Biochemist: The site on this autophagy-related protein mixes greasy side chains with charged ones, beside an exposed strand edge. How does a nanobody cover such a surface while satisfying the polar groups it takes away from water?

The target is: MAKSSFKMEHTLERRQAEASHIREKYPDRIPVIVERAEKSGVPEIDKKKYLVPADLTVGQFVYVVRKRIKLGPEKAIFIFVKNILPPTASMMSVIYEEYKDEDGFLYMTYSGENTFGF

The starting nanobody is: QVQLVESGGGVVQPGRSLRLSCAASGSTSSIFFMGWYRQAPGKQRELVASILIGYGSTNYADSVKGRFTISRDNSKNTMYLQMNSLKPEDTAVYYCYAKGLGSDSSPYVDIDSYWGQGTQVTVSS

The two are predicted to dock like this:
């Protein structure tokens, strides 16, 4: 998988400082970075940074991403965490605690395909 | 900001029906999810029924499947819960709930949750 563009543009120290600040200022929110998988066949997202409430499900977040990229209703989209497709009924807070990055952000990647590198 | 106002609660006998309404006002175009939660005395709030705006996909708690129907009137920004074949176990305060996209002017897109004040439904003989 290609490296996160957010991680490439910012040092670990700066990312940690930003995530820490956001968590202190908005303790009821989860900071999420959303990026397109390379060669995914779907549009690029216009905003990559999200603050999501603890009770938002993965499925609801997929719907939000669909709206942001203006994806047609017949086209599929899949959202991955560390190359794993999380269950749509899972709460984002549960996903955050299990998969958050060392910098304090949750990184998610979207694709038009449900598997990478087949 | 979004405000949610419920109506239609009351006291009914088992086997009867009620229809709850939830009127949304304010920044309603940002809403992407609406639903009904309920809270019985001594219990946590539980999702009863929900609808994704746009697609119209619905979801129901197992305890209400086949008896309750969620619907929405897009032109009035009003969500309904038709509750048929009511049981004493359905007694609870019912809350309207919505999620919407917040302001887009910061580096982060905020996703907000909104709650109504609740309406009491009591099912007793």
């Amino acid at each position: 998988m290609a490296k996160s563009s957010f991680k490439m543009e910012h040092t670990l120290e700066r990312r940690q400082a930003e995530a820490s600040h956001i968590r202190e200022k908005y303790p009821d929110r989860i900071p999420v970075i959303v990026e397109r998988a390379e060669k995914s066949g779907v549009p690029e997202i216009d905003k990559k940074k999200y603050l999501v409430p603890a009770d938002l499900t993965v499925g609801q977040f997929v719907y939000v991403v669909r709206k942001r990229i203006k994806l047609g209703p017949e086209k599929a989209i899949f959202i991955f965490v560390k190359n794993i497709l999380p269950p749509t009924a899972s709460m984002m807070s549960v996903i955050y605690e299990e998969y958050k990055d060392e910098d304090g952000f949750l990184y998610m990647t979207y694709s038009g395909e449900n598997t990478f590198g087949f | 900001q979004v405000q949610l106002v419920e109506s239609g609660g009351g006291v009914v006998q088992p086997g009867r029906s009620l229809r709850l309404s939830c009127a949304a006002s304010g920044s309603t175009s940002s809403i992407f999810f609406m639903g009904w939660y309920r809270q019985a005395p001594g219990k946590q709030r539980e999702l009863v029924a929900s609808i994704l705006i746009g697609y119209g996909s619905t979801n129901y708690a197992d305890s209400v499947k086949g008896r309750f129907t969620i619907s929405r009137d897009n032109s009035k920004n009003t969500m309904y819960l038709q509750m048929n074949s009511l049981k004493p176990e359905d007694t609870a305060v019912y809350y309207c709930y919505a999620k919407g996209l917040g302001s887009d002017s910061s580096p982060y897109v905020d996703i907000d949750s909104y709650w109504g004040q609740g309406t009491q439904v009591t099912v007793s003989s």

Structural biologist: We can compare each mutant with the template, meaning the best design so far. All structures and outcomes here are computed, with no experiment to confirm them. Numbering runs sequentially along each chain, not by an antibody scheme.

Biochemist: What happens with F32->H in CDR1 and Y97->L in CDR3?

Structural biologist: That mutant ranks far worse. In the template, F32 rests against the target's L56, Y63 and V64, while Y97 only grazes target D55. The mutant has no reliable pose, but I suspect polar histidine suits that hydrophobic patch poorly.

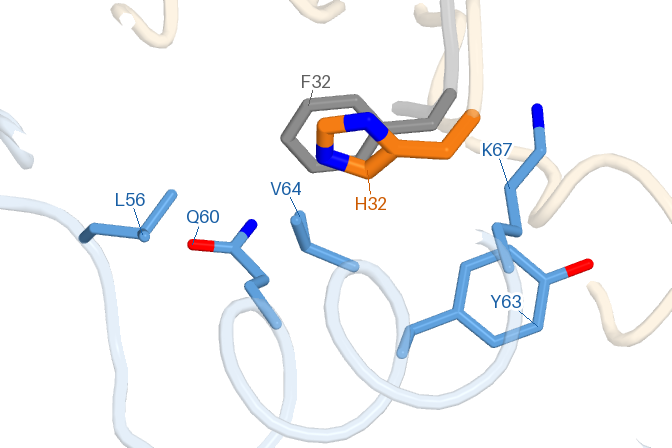
F32->H near target L56, Q60, Y63, V64 and K67, with the old side chain gray, the new one orange and target residues blue. These views use one predicted model apiece and draw its polar contacts as dashes; the discussion ignores those that don't recur across predictions.

Biochemist: And F32->Y, with L52->I in CDR2?

Structural biologist: It scores far below the template. Both original residues lean on target Y63. An added hydroxyl or a shifted branch could disturb that fit, but the mutant's placement is too uncertain to tell.

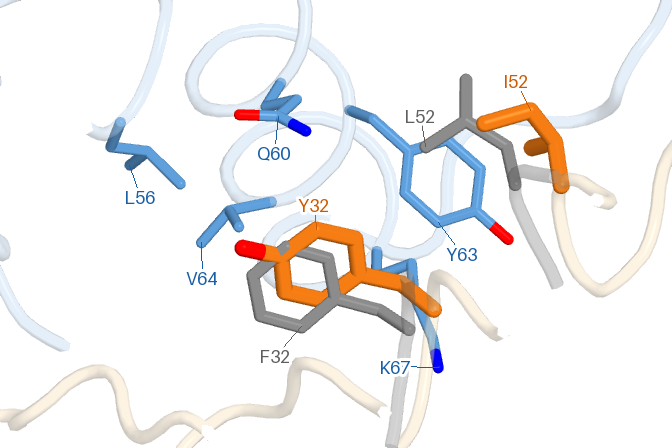
F32->Y and L52->I beside target L56, Q60, Y63, V64 and K67.

Biochemist: How about V109->S and I111->V in CDR3?

Structural biologist: The pair is predicted to bind worse. The template's backbone here hydrogen-bonds to the target strand at K49 and L51. V109 also lies against target K47 and Y50, and I111 against V52, P53, F61 and V64. Both substitutions remove carbon and may loosen the packing, though no dependable pose confirms it.

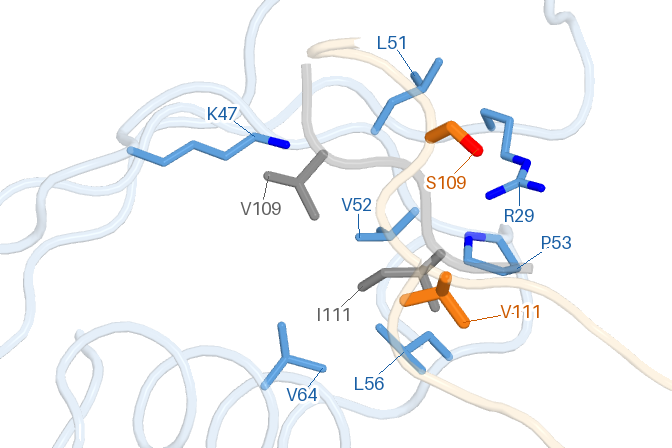
V109->S and I111->V with target R29, K47, L51, V52, P53, L56 and V64.

Biochemist: What about D104->Y and Y108->F in the same loop?

Structural biologist: That ranks worse. D104 has a salt bridge to target R68 and a backbone hydrogen bond to K47, whereas Y104 merely brushes target Y26. F108 keeps the ring among target I22, K49, Y50, L51 and F105, but cannot hydrogen-bond to E18. Either polar loss could matter.

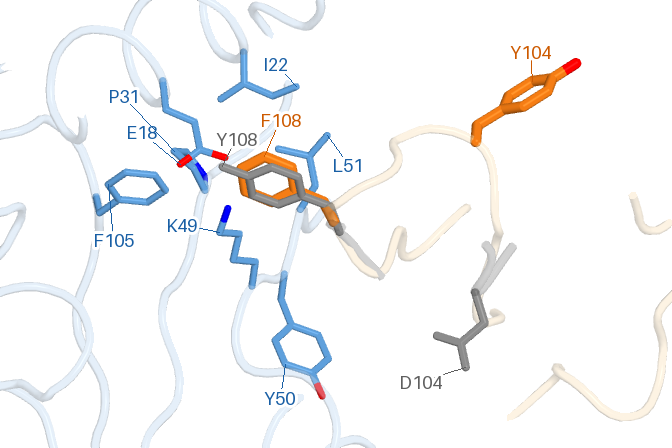
D104->Y and Y108->F with target E18, I22, K49, Y50, L51 and F105.

Biochemist: Suppose CDR1 takes F32->H with F33->T.

Structural biologist: This is expected to be a weaker binder. F33 normally lies on target Q60, beside the patch that F32 covers. Both phenyl rings go at once and the mutant cannot be placed reliably, so their effects stay entangled.

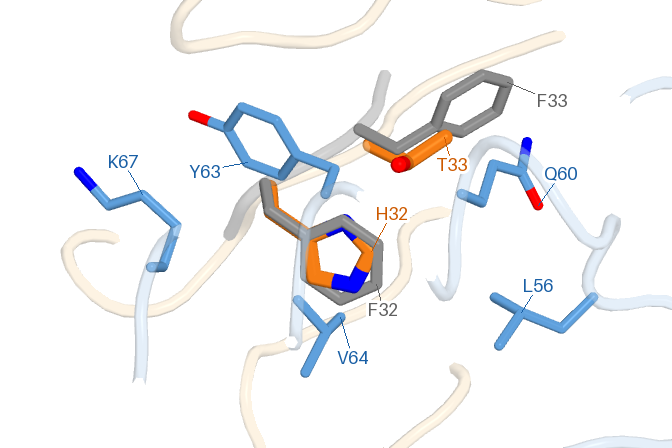
F32->H and F33->T near target L56, Q60, Y63, V64 and K67.

Biochemist: And F33->A alone?

Structural biologist: It ranks better and becomes the template. Alanine still touches target Q60, and binder L52 now reaches it too. Binder K99 trades its hydrogen bonds to target D55 and Q60 for packing against D55, and binder I53 loses a backbone hydrogen bond to target Y63. Perhaps a small residue lets the loops settle more comfortably around Q60.

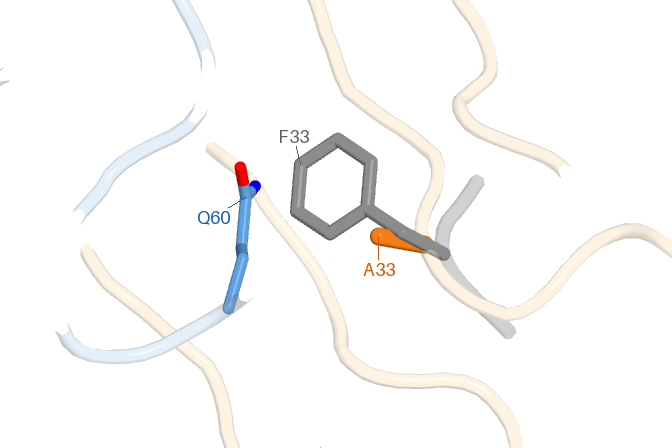
F33->A next to target Q60.

Biochemist: What does F32->W do alongside G54->S in CDR2?

Structural biologist: The mutant is predicted to bind far worse. Tryptophan meets the same target residues as phenylalanine, and S54 hydrogen-bonds to target Y63, as the glycine backbone does in the template. However, binder A33 and L52 leave target Q60, and binder Y55 loses its hydrogen bond to R66. The larger ring may wedge the surfaces apart, despite a new bond from binder W115 to target D55.

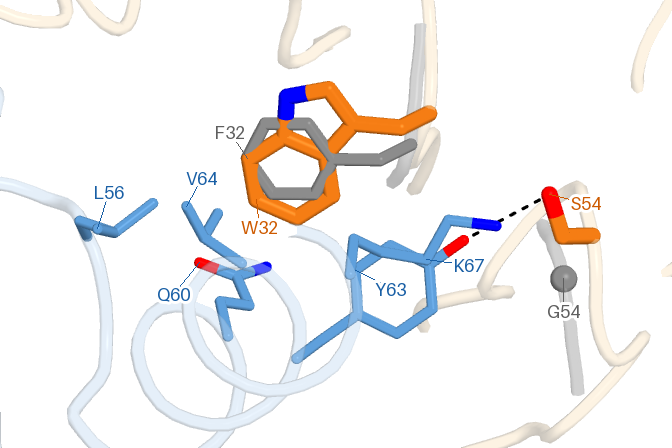
F32->W and G54->S with target L56, Q60, Y63, V64 and K67.

Biochemist: Back in CDR3, what of L101->F with D110->E?

Structural biologist: Together they score above the template, and both are kept. F101 retains the contact with target V64 and extends to K67. E110 gives up the salt bridge to target R29 and lies against L51. Binder S113 gains target P53, although I111 loses target L56 and F61. The new packing may outweigh the losses, but neither substitution can take sole credit.

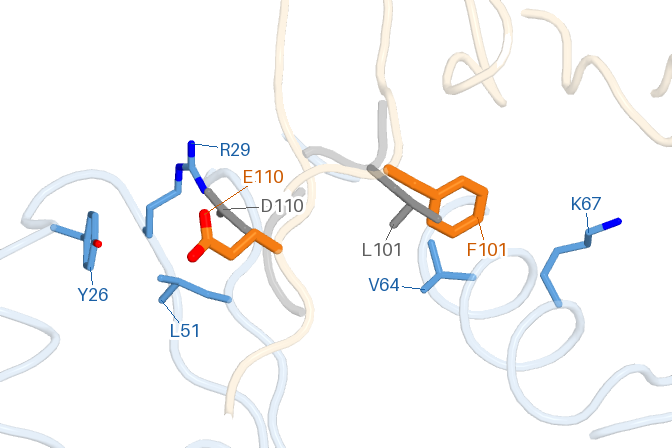
L101->F and D110->E among target Y26, R29, L51, V64 and K67.

Biochemist: How do G54->L and Y108->Q fare?

Structural biologist: They rank far worse. L54 makes fuller contact with target Y63 than glycine does. Q108, though, holds only target K49 and L51, losing I22, Y50, F105 and the hydrogen bond to E18. A flexible amide probably cannot fill a pocket suited to a ring.

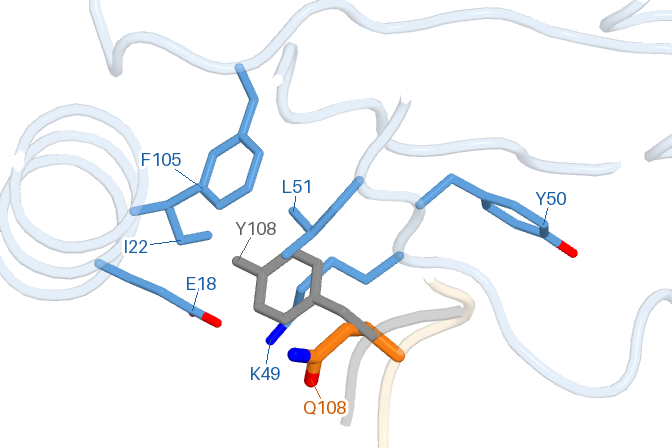
Y108->Q amid target E18, I22, K49, Y50, L51 and F105.

Biochemist: And G100->P with D112->F, both in CDR3?

Structural biologist: That is expected to be a stronger binder, and it becomes the template. F112 packs against target R29 in place of a salt bridge, and arginine's flat, charged group can suit an aromatic face. Position 100 has no lasting target contact either way, though proline may stiffen the loop. Binder K99 regains its hydrogen bonds to target D55 and Q60, while D104 loses its bridge to target R68.

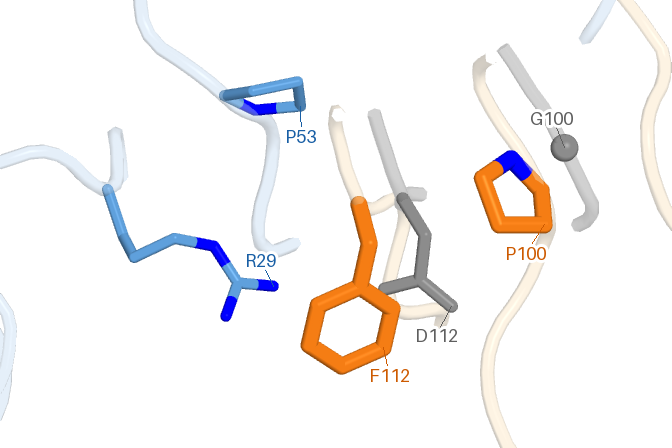
G100->P and D112->F with target R29 and P53.

Biochemist: What follows from F32->S and Y108->V?

Structural biologist: The mutant scores far below the template. It removes the ring on target L56, Y63 and V64 and the ring beside target I22 and L51. No trustworthy pose emerges, but such short replacements presumably leave both patches underfilled.

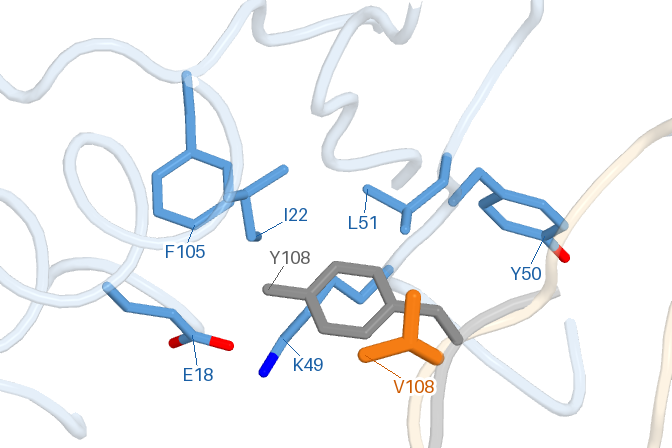
Y108->V with target E18, I22, K49, Y50, L51 and F105.

Biochemist: What about I111->H by itself?

Structural biologist: It is predicted to bind far worse. I111 nestles among target V52, P53, L56 and V64 while its backbone pairs with L51. The mutant's pose is uncertain, but a flat, polar ring seems a poor match for that aliphatic hollow.

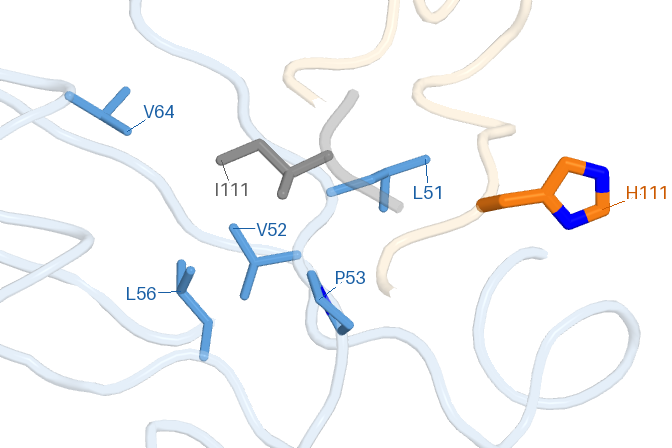
I111->H laid onto the template's pose, with target L51, V52, P53, L56 and V64.

Biochemist: And Y97->D, at the base of CDR3?

Structural biologist: It ranks worse. In this template Y97 hydrogen-bonds to target Q60. Aspartate instead puts a negative charge near target D55, and binder K99 loses its hydrogen bonds to both residues. Repulsion is a plausible cause.

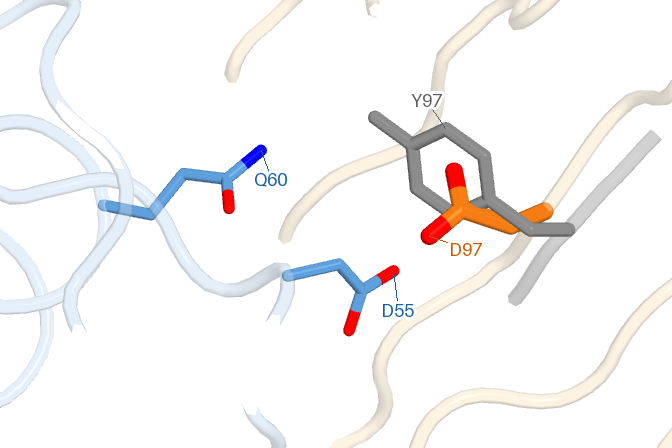
Y97->D beside target D55 and Q60.

Biochemist: How does F32->V with I111->L compare?

Structural biologist: It is expected to be a far weaker binder. F32 and I111 both touch target L56 and V64. Their replacements remain hydrophobic, so shape probably matters too, although without a credible pose I cannot apportion the loss.

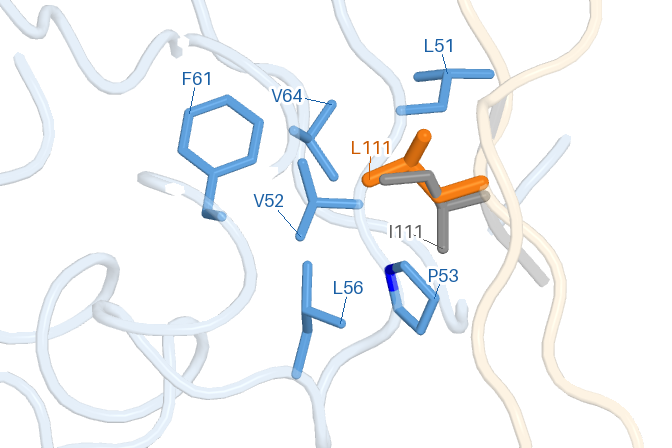
I111->L among target L51, V52, P53, L56, F61 and V64.

Biochemist: What does Y97->I do?

Structural biologist: It ranks about the same, so the template stays. I97 just skims target D55, and the hydrogen bonds from binder Y97 and K99 to target Q60 disappear. Those bonds look dispensable, which supports charge as the trouble with aspartate.

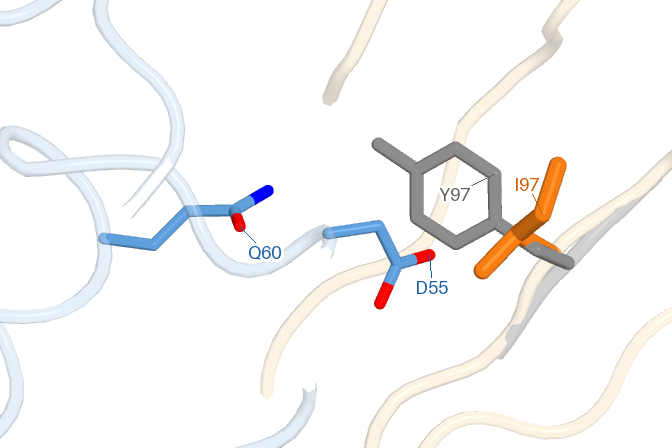
Y97->I beside target D55 and Q60.

Biochemist: And A33->F with F112->Y?

Structural biologist: That scores below the template. The two positions still touch target Q60 and R29, respectively. But binder F32 loses target L56, and hydrogen bonds vanish from binder Y37 to the D55 backbone and from Y97 to Q60. Crowding at 33 would fit the earlier alanine result, though the new hydroxyl may contribute.

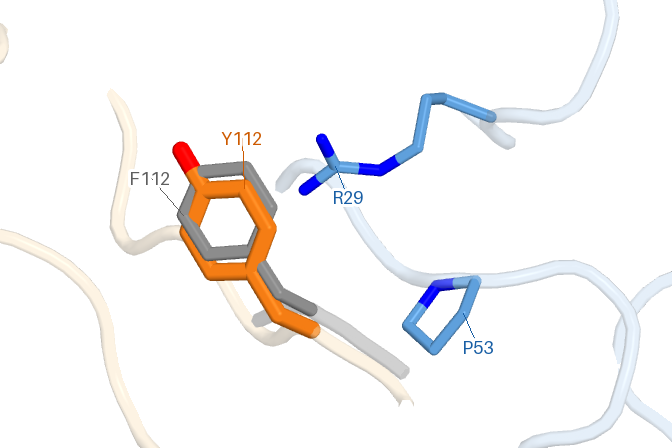
F112->Y near target R29 and P53.

Biochemist: Which design comes out best overall?

Structural biologist: The one carrying F33->A, G100->P, L101->F, D110->E and D112->F. It ranks far better than the start, and its interface is predicted with confidence.

Its sequence is: QVQLVESGGGVVQPGRSLRLSCAASGSTSSIFAMGWYRQAPGKQRELVASILIGYGSTNYADSVKGRFTISRDNSKNTMYLQMNSLKPEDTAVYYCYAKPFGSDSSPYVEIFSYWGQGTQVTVSS

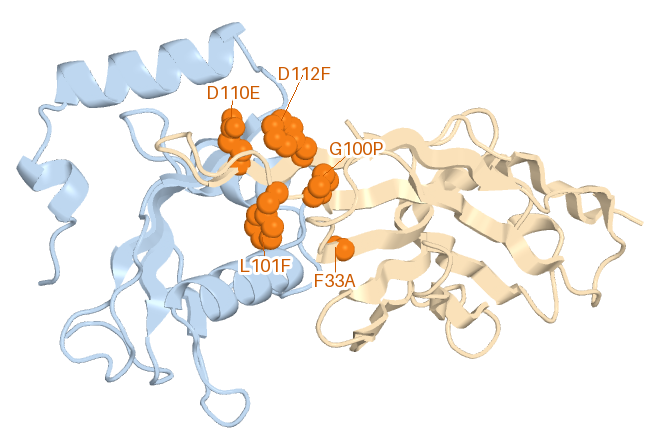
The whole final complex, with the target pale blue, the binder pale orange and side chains that differ from the start as orange spheres.

Biochemist: So what does this target want from a binder?

Structural biologist: The predictions favor a CDR3 whose V109 and I111 backbone pairs with the target strand at K49 and L51. Around it, they favor tyrosine at 108, filling its pocket and reaching target E18, isoleucine at 111 in the aliphatic hollow, and phenylalanine at 32 against target L56, Y63 and V64. Of those three, only 111 is isolated by a single substitution.

At the binder's rim, they prefer a small residue at 33 and, as pairs, F101 with E110 and P100 with F112. They disfavor negative charge at 97 near target D55, histidine at 111, and the combinations that strip the ring from 108 or change the size or polarity of F32.